# Two Binder Helices on the Face of a Peptidyl-Carrier Protein

## The surface under the binder

Which part of the target does this binder cover? The target is an NRPS peptidyl-carrier protein from Actinomycetes, a small domain of the kind that carries growing peptides on an arm attached to a conserved serine. The binder is a minibinder of 88 residues, and it lies on a patch that is mostly greasy, with acidic residues at one side. The effects described here are computed from scores of modelled interfaces; no experiment has tested them.

Target sequence: MTDQSRADRTTVVAVVEEIWRDVLDVPSGYEDATFIELNGQSITAVLIVNRIEEELGVVVDIGELFEDPRLDQFIEHVARLSRESLADR

Starting binder sequence: MSEEAREKLEERLESAENDPEAVVEILEEVLESLPPDSPLDRALIKNARRAVRRYAEAVESGEESEEDLERKKEFLIAFIYDLLEYAA

The two are predicted to dock like this:
């Protein structure tokens, strides 16, 4: 069964954290590092955003990653977009 | 992309400095010229096209300040240059 209807906050947190840690190869002890501190670049930004769309159905502007967020800030942004997408229905 | 083509692109964008619709047309033309040779290249081009469309929509809406539109344009151009360097 394909889950395509909605993503609550707990699901958003788990999925985005997994993608972020996987794409940026986050070292132990760097949980509070920002996108640029983790050597984020245009290619890694695209990989993150593309996987988020594939797994959550949420379209994220890559410019948000170049605002140099921490993981928690980025998760909050994605969760907000997910709520807004559901509210439009 | 050759150094000469990059310099010509810079000149075109400078000439369109105060013409956002021209900037959109120039960047869309650049993206159409890029062949997608891999799934990563396709994802890069897809997201670049989305960024161009978001800029065009912000311009058309008239709801954002001139300063915010300029910032979006500068980010977009920088991202497109990164894409061209990757594809080179």
């Amino acid at each position: 069964m394909t889950d395509q209807s909605r993503a609550d906050r707990t699901t958003v947190v788990a999925v985005v954290e997994e993608i972020w840690r996987d794409v940026l190869d986050v070292p132990s002890g760097y949980e509070d590092a920002t996108f640029i501190e983790l050597n984020g670049q245009s290619i890694t930004a695209v990989l993150i955003v593309n996987r988020i769309e594939e797994e959550l159905g949420v379209v994220v502007d890559i410019g948000e990653l170049f605002e140099d967020p921490r993981l928690d800030q980025f998760i909050e942004h994605v969760a907000r977009l997910s709520r807004e997408s559901l509210a439009d229905r | 992309m050759s150094e000469e083509a990059r310099e010509k692109l810079e000149e075109r964008l400078e000439s369109a400095e105060n013409d956002p619709e021209a900037v959109v047309e120039i960047l869309e033309e650049v993206l159409e010229s890029l062949p997608p040779d891999s799934p990563l290249d396709r994802a890069l081009i897809k997201n670049a096209r989305r960024a161009v469309r978001r800029y065009a929509e912000a311009v058309e809406s008239g709801e954002e300040s001139e300063e915010d539109l300029e910032r979006k344009k500068e980010f977009l151009i920088a991202f497109i240059y990164d894409l061209l360097e990757y594809a080179a």

What does the patch look like up close? Its greasy part includes the target's Ile43, Val46, Leu47, Ile62 and Phe66, with the small polar Ser42 beside them. Target Asn50, Glu53 and Asp61 add polar and negatively charged features.

How does the starting design meet it? Two binder helices do the work. From helix 3, Leu40, Leu44 and Asn47 rest on the greasy part, while Lys46, Arg50 and Arg54 reach the acidic residues. From helix 4, Phe75, Phe79 and Tyr86 supply aromatic rings, and Asp82 hydrogen-bonds to target Ser42. Each round below edits the working design, meaning the best one so far, and is judged against it.

## The ring at 79 and the charge at 46

What happens if the middle of helix 4 swaps its ring for a charge, Phe79 to Lys? In the starting design, Phe79 lies against the target's Ser42, Val46 and Ile62.

The edit is predicted to be very harmful, and the working design stays as it is. The model finds no reliable placement for Lys79. A likely reason is that a charged side chain suits a largely greasy site poorly.

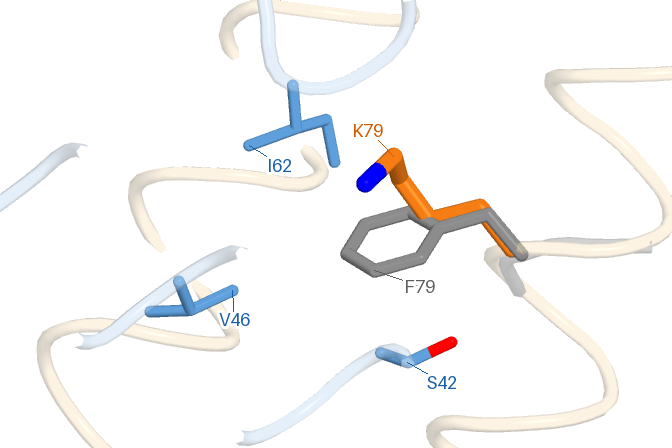
Close-up of Phe79 to Lys, with the old side chain gray, the new one orange and the target's Ser42, Val46 and Ile62 in blue, laid onto the earlier design's pose. Dashes in these pictures mark polar contacts in a single prediction; some don't hold up in repeat predictions, and the text doesn't count them.

Could helix 3 use an aromatic residue where it now has a positive one, Lys46 to Tyr? Lys46 hydrogen-bonds to target Asn50 and forms a salt bridge with target Glu53.

By the model, the Tyr46 version is much less likely to bind, so Lys46 remains. Its new side chain cannot be placed with confidence. Tyr carries no positive charge to pair with Glu53, which may account for much of the loss.

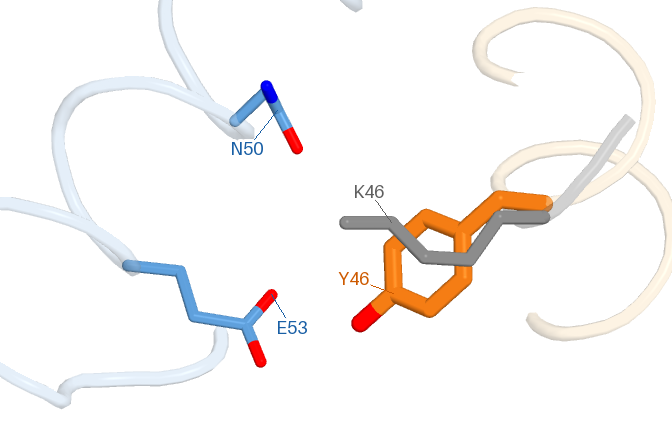
Close-up of Lys46 to Tyr, laid onto the earlier design's pose, with the target's Asn50 and Glu53 drawn.

## Position 47, facing Val46 and Ile62

Would acidic residues serve on both helices at once, with Asn47 to Asp and Phe75 to Glu? Asn47 sits on helix 3 against target Val46 and Ile62. Phe75, on helix 4, covers target Ile62, Gly63 and Phe66.

The pair comes out far behind in the prediction and is set aside. Neither acidic side chain settles into a dependable position. Negative charge facing greasy residues is a plausible cause, but the round cannot say which edit does more of the damage.

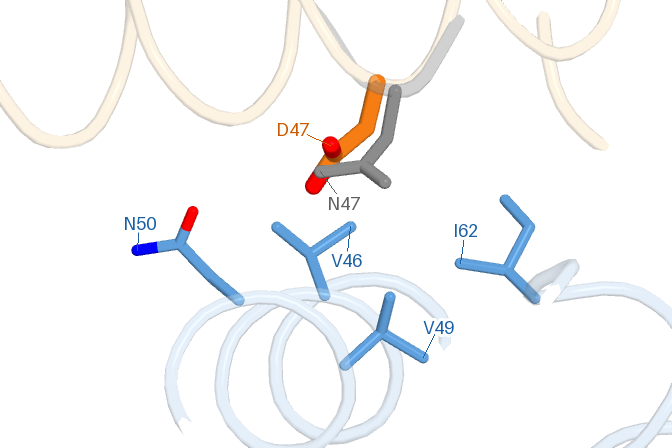
Close-up of Asn47 to Asp, laid onto the earlier design's pose, with the target's Val46, Val49, Asn50 and Ile62 drawn.

What if position 47 becomes greasy instead, Asn47 to Ile? The Asn being replaced touches the same two target residues, Val46 and Ile62.

This is a large predicted gain, and Ile47 enters the working design. It still rests on Val46 and Ile62, and the binder's Leu83 now also touches target Ser42. Probably a greasy side chain simply matches these two neighbors better than a polar amide does.

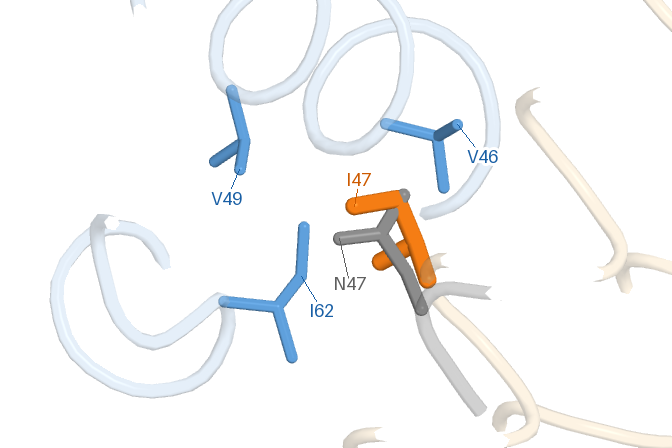
Close-up of Asn47 to Ile, with the target's Val46, Val49 and Ile62 drawn.

Does the same spot have room for an aromatic ring, Ile47 to Tyr? Ile47 is now the residue covering target Val46 and Ile62.

Tyr47 is expected to make a much weaker binder, and Ile47 is kept. The model gives no trustworthy position for the ring. Tyr is both bulkier than Ile and more polar, and either property could be at fault.

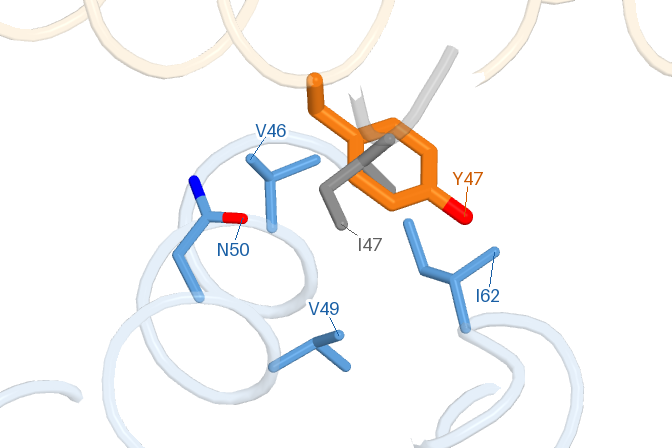
Close-up of Ile47 to Tyr, with the target's Val46, Val49, Asn50 and Ile62 drawn.

## The first turns of helix 3, and position 75 across from them

How much can one added hydroxyl matter, Ala43 to Ser? Ala43 is a small residue on helix 3 that touches target Asn50.

It matters a great deal here: a large predicted loss, with Ala43 retained. Ser43 makes only glancing contact with target Val46 and Asn50. Elsewhere, the binder's Leu40 comes away from target Leu47, and Leu83 from Ser42. The extra polar group may disturb a close fit, though so small a change does not obviously explain so large an effect.

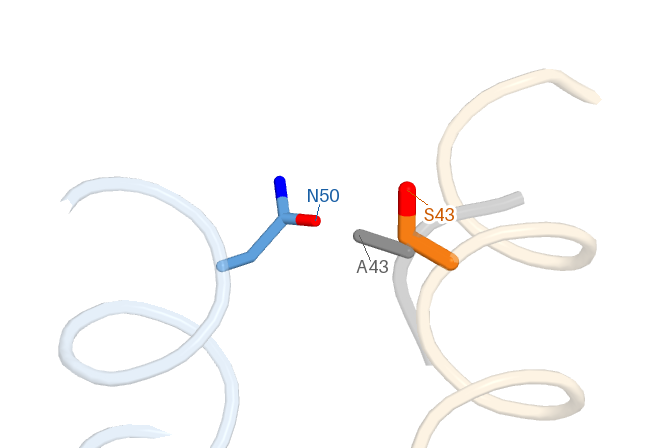
Close-up of Ala43 to Ser, with the target's Asn50 drawn.

Can two greasy contacts be reshaped together, with Leu44 to Ile on helix 3 and Phe75 to His on helix 4? Leu44 touches target Ile43 and Val46, while Phe75 in the working design lies on target Phe66.

Together they come out ahead in the prediction, by a clear margin, and both are carried forward. Ile44 keeps its hold on Ile43 alone, and His75 has no lasting contact with the target. The binder's Phe79 now reaches Phe66 and Leu83 reaches Ile43, though Leu40 loses Leu47. Those new greasy contacts may make up for the lost ones, but the credit cannot be divided between the two edits.

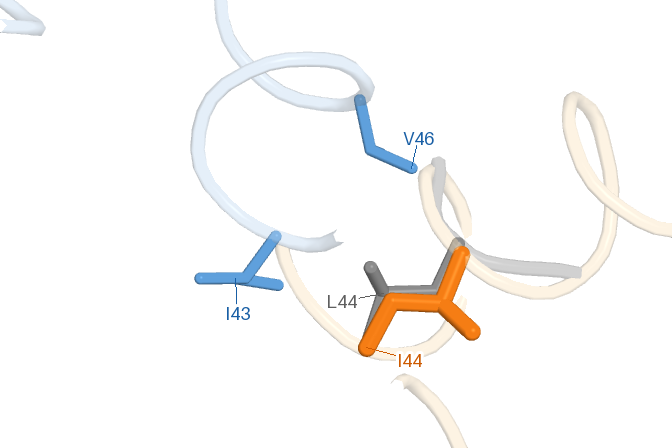
Close-up of Leu44 to Ile, with the target's Ile43 and Val46 drawn.

## From the Asp61 end of helix 3 to the ring on helix 4

Does it matter which positive residue faces target Asp61, as in Arg54 to Lys? Arg54 lies near the end of helix 3, resting on Asp61 and forming a salt bridge with it.

The edit is predicted to be helpful, a plain gain, and Lys54 joins the working design. It makes the same contact and the same salt bridge. Both residues carry a positive charge, so the listed contacts do not show why Lys is preferred.

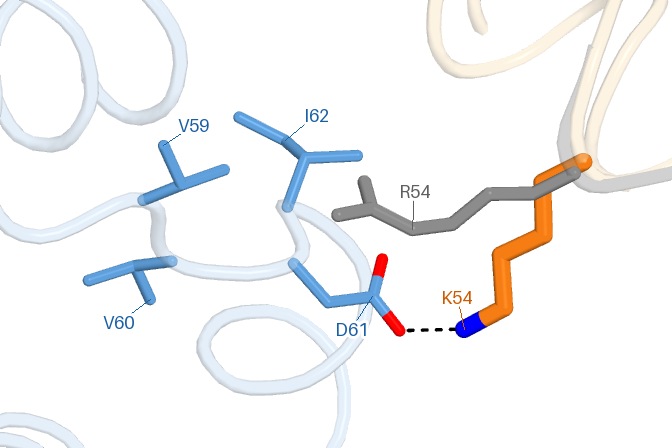
Close-up of Arg54 to Lys, with the target's Val59, Val60, Asp61 and Ile62 drawn.

Is a greasy side chain without a ring enough at the center of helix 4, Phe79 to Leu? Phe79 now spans target Ser42, Val46, Ile62 and Phe66.

By the model, this version is far less likely to bind, and Phe79 stays. Leu79 touches only Ser42. The binder's Leu83 loses both Ser42 and Ile43, and Ile44 moves from Ile43 to Val46. New contacts from His75 to Phe66 and from Arg71 to Glu67 do not rescue the prediction. Leu is smaller than Phe, and probably cannot cover the same area.

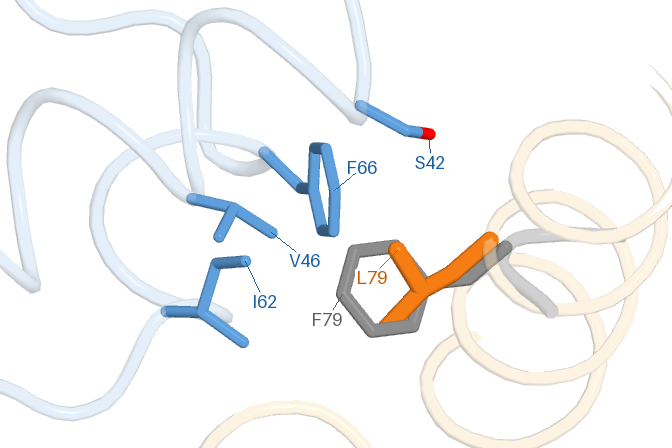
Close-up of Phe79 to Leu, with the target's Ser42, Val46, Ile62 and Phe66 drawn.

What if helix 3 takes a different positive residue and a larger greasy one, with Lys46 to Arg and Ala56 to Leu? Lys46 bonds to target Asn50 and Glu53; Ala56 has no steady contact with the target.

The combination is predicted to be strongly harmful and goes no further. Arg46 keeps both of the bonds Lys46 made, and Leu56 touches nothing on the target. Ile47 gains Val49 and Asn50, yet Lys54 loses its salt bridge with Asp61, and Leu83 loses Ile43. Those losses may contribute, but this round cannot assign them to either edit.

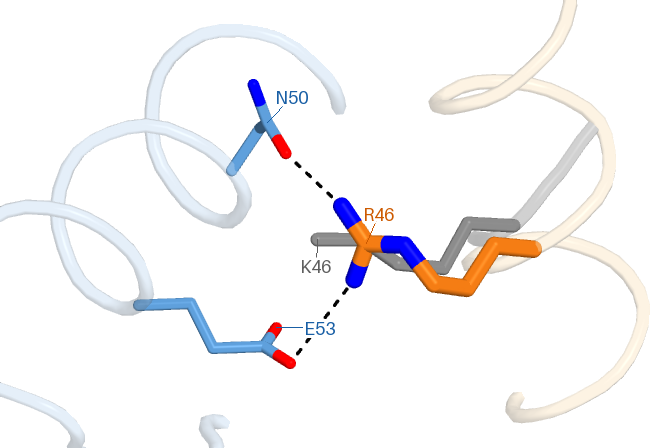
Close-up of Lys46 to Arg, with the target's Asn50 and Glu53 drawn.

## The two ends of helix 4

Could the far end of helix 4 carry a positive charge, Tyr86 to Arg? Tyr86 rests on target Ile43.

A predicted loss follows, plain rather than drastic, and Tyr86 remains. Arg86 still touches Ile43, but Ala43 and Lys46 lose their contacts with Asn50, and Lys54 its salt bridge with Asp61. Ile47 gains Val49 and Asn50, and Arg71 pairs with Glu67. A charged group is probably a poorer partner for greasy Ile43 than an aromatic ring.

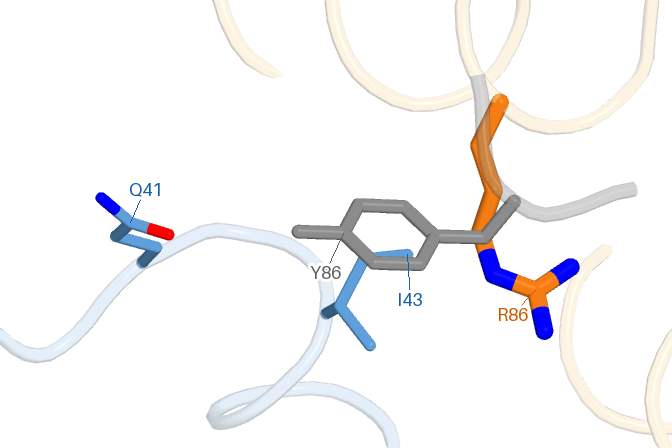
Close-up of Tyr86 to Arg, with the target's Gln41 and Ile43 drawn.

And at the other end, does lengthening an acidic side chain change anything, Asp68 to Glu? Asp68 makes no steady contact with the target.

The edit is predicted to be harmless, with no real difference either way, so the working design is left alone. Glu68 does not touch the target steadily either. The charge is the same and the site lies off the interface, which fits the flat result.

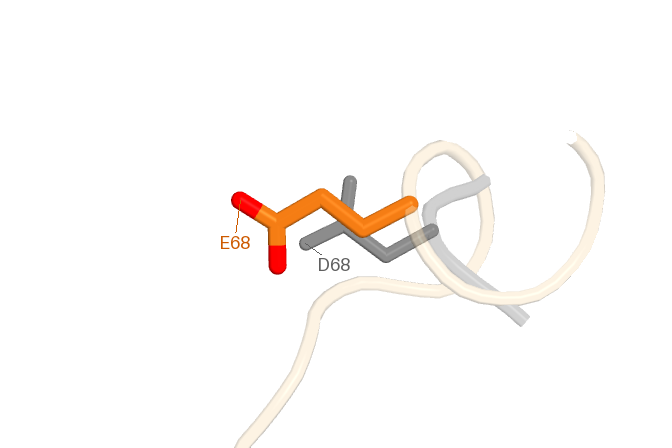
Close-up of Asp68 to Glu, with no target residue close enough to be drawn.

## Lys46, Phe79 and Lys54 revisited

What if a charge is removed from helix 3 while a hydroxyl is added on helix 4, with Lys46 to Leu and Phe79 to Tyr? Lys46 holds target Asn50 and Glu53, and Phe79 covers Ser42, Val46, Ile62 and Phe66.

The double edit falls far behind in the prediction and is dropped. Leu46 has no steady contact with the target, whereas Tyr79 touches all four residues that Phe79 did. Lys54 also loses its salt bridge with Asp61. Leu cannot replace the charge pairing with Glu53, a likely part of the problem, though the two edits are not separated here.

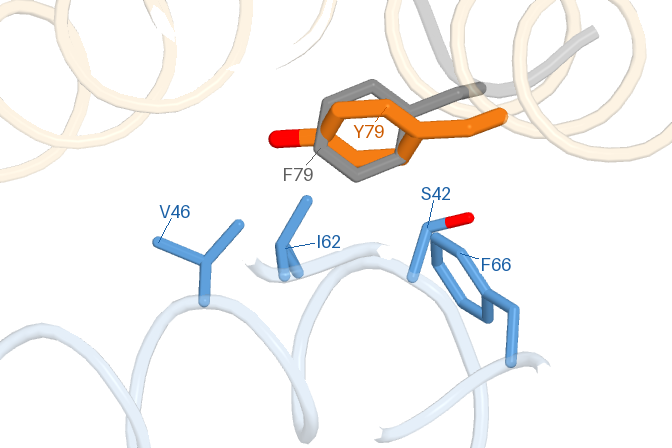
Close-up of Phe79 to Tyr, with the target's Ser42, Val46, Ile62 and Phe66 drawn.

Can an uncharged polar residue stand in beside target Asp61, Lys54 to Asn? Lys54 rests on Asp61 and forms a salt bridge with it.

Asn54 is expected to be a weaker binder, by a plain margin, and Lys54 is kept. It still touches Asp61 and hydrogen-bonds to it, but without a positive charge the salt bridge is gone, which probably costs something. Ala43 also loses Asn50, and Leu83 loses Ser42 and Ile43.

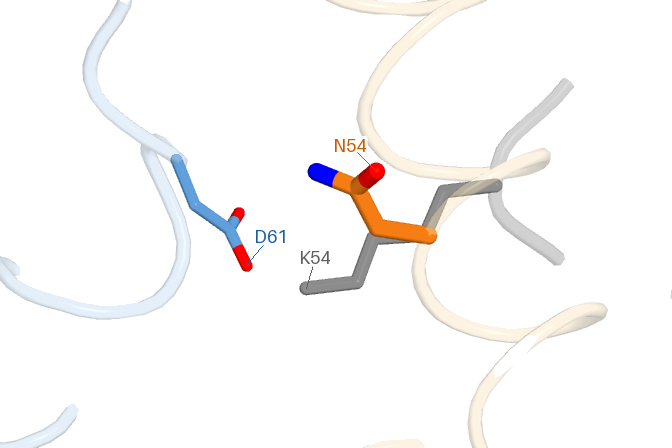
Close-up of Lys54 to Asn, with the target's Asp61 drawn.

What does Lys46 to Arg do when it is the only edit? The Lys again bonds to target Asn50 and Glu53.

On its own it brings a large predicted loss, and Lys46 stays. Arg46 makes the same hydrogen bond and salt bridge, so its direct contacts do not explain the result. Around it, Ala43 loses Asn50, Lys54 loses Asp61 and Leu83 loses Ile43. Arg is bulkier than Lys, and may disturb its surroundings.

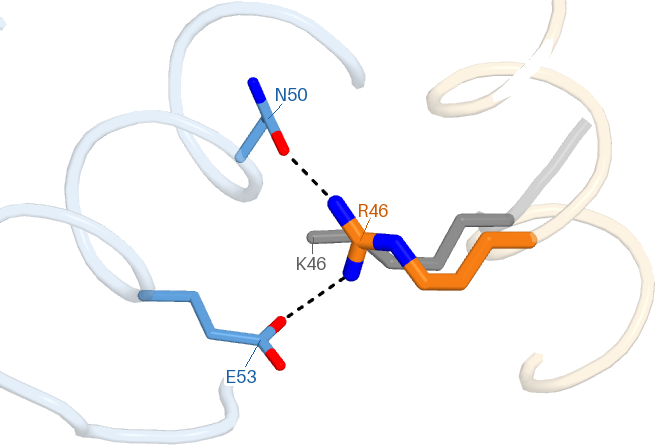
Close-up of Lys46 to Arg as a single edit, with the target's Asn50 and Glu53 drawn.

## The greasy side of helix 4

Does the ring at the end of helix 4 need its hydroxyl, Tyr86 to Phe? Tyr86 lies on target Ile43.

The model sees practically no change, and the working design keeps Tyr86. Phe86 rests on Ile43 just as Tyr does. The ring, rather than the hydroxyl, seems to be what this contact uses.

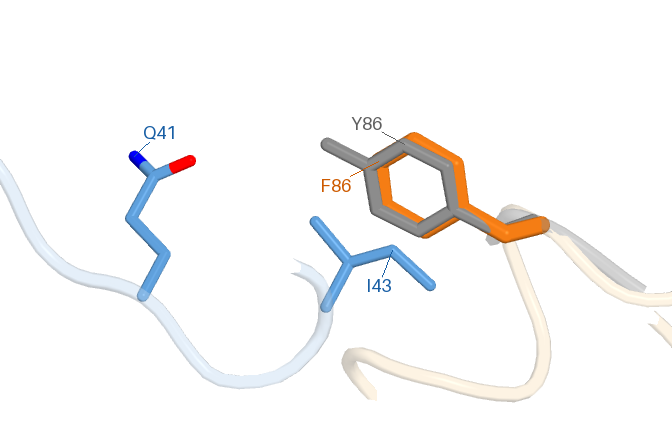
Close-up of Tyr86 to Phe, with the target's Gln41 and Ile43 drawn.

And can the central ring accept a hydroxyl when nothing else changes, Phe79 to Tyr? Phe79 covers target Ser42, Val46, Ile62 and Phe66.

This version is much less likely to bind, by the model, so Phe79 is retained. Tyr79 touches the same four residues, but Lys46 loses its salt bridge with Glu53, Lys54 its own with Asp61, and Leu83 its contact with Ile43. A polar hydroxyl may be unwelcome among mostly greasy neighbors.

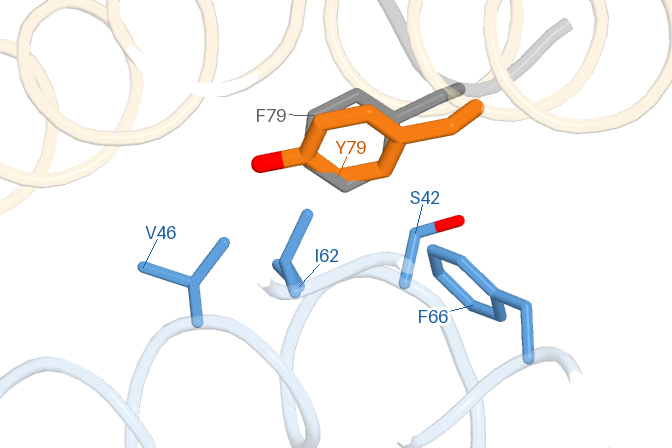
Close-up of Phe79 to Tyr as a single edit, with the target's Ser42, Val46, Ile62 and Phe66 drawn.

Would a ring cover more of the target one position further on, Leu83 to Phe? Leu83 touches target Ser42, Ile43 and Val46.

The prediction is a large loss, and Leu83 remains. Phe83 makes no steady contact with the target. Ile44 gains Val46, and Ile47 gains Val49 and Asn50, but Ala43 loses Asn50 and Lys54 loses Asp61. Phe is larger than Leu, and probably does not fit the space.

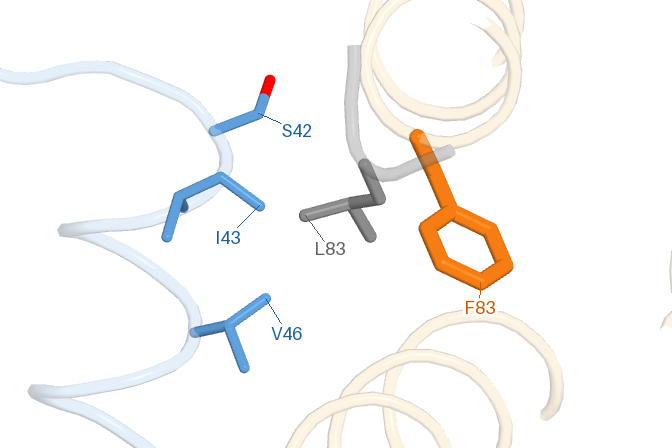
Close-up of Leu83 to Phe, with the target's Ser42, Ile43 and Val46 drawn.

## The assembled interface

Which design stands at the end? It is the one reached with Arg54 to Lys, which also carries Asn47 to Ile, Leu44 to Ile and Phe75 to His. It is expected to be a much stronger binder than the starting design, and its modelled interface is confident.

Final binder sequence: MSEEAREKLEERLESAENDPEAVVEILEEVLESLPPDSPLDRAIIKIARRAVRKYAEAVESGEESEEDLERKKEHLIAFIYDLLEYAA

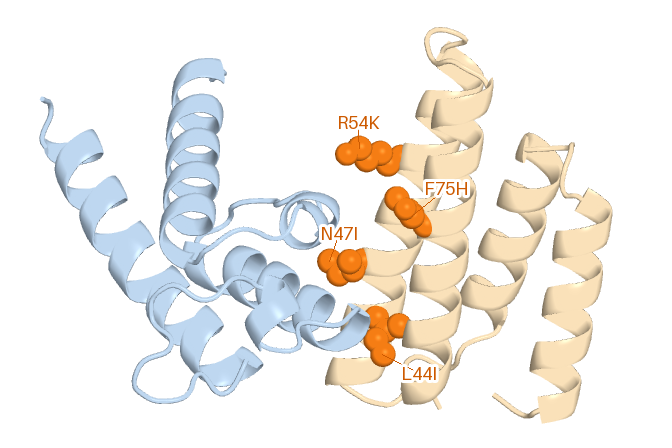
The whole final complex, with the target pale blue, the binder pale orange and the side chains that differ from the start shown as orange spheres.

## What this target wants from a binder

Where should greasy side chains go? The predictions favor Phe at 79, on target Ser42, Val46, Ile62 and Phe66; Lys, Leu and Tyr each bring a large predicted loss there. They favor Ile at 47, over both Asn and Tyr, and Leu at 83 over Phe. Position 86 accepts Tyr or Phe equally well, but Arg is predicted to be worse. Bulk and rings are therefore not good everywhere; each site has its own preferred size.

Where does charge help? Lys is favored at 46, near target Asn50 and Glu53, and at 54, beside Asp61. Charge alone is not the whole story, since Arg is predicted to be much worse at 46 and somewhat worse at 54, for reasons the contacts leave unclear. Arg50 and Asp82 also contact the target, at Glu53 and Val59 and at Ser42, but no round varies them.

What is best avoided, and what stays open? The predictions speak against a charge at 79 and against Ser in place of the small Ala43. Ile44 and His75 are favored only as a pair, so their separate values are unknown. The same doubt covers Asp47 with Glu75, Leu46, and Leu56, each seen only alongside another edit. Off the interface, at 68, Asp and Glu are predicted to serve equally well.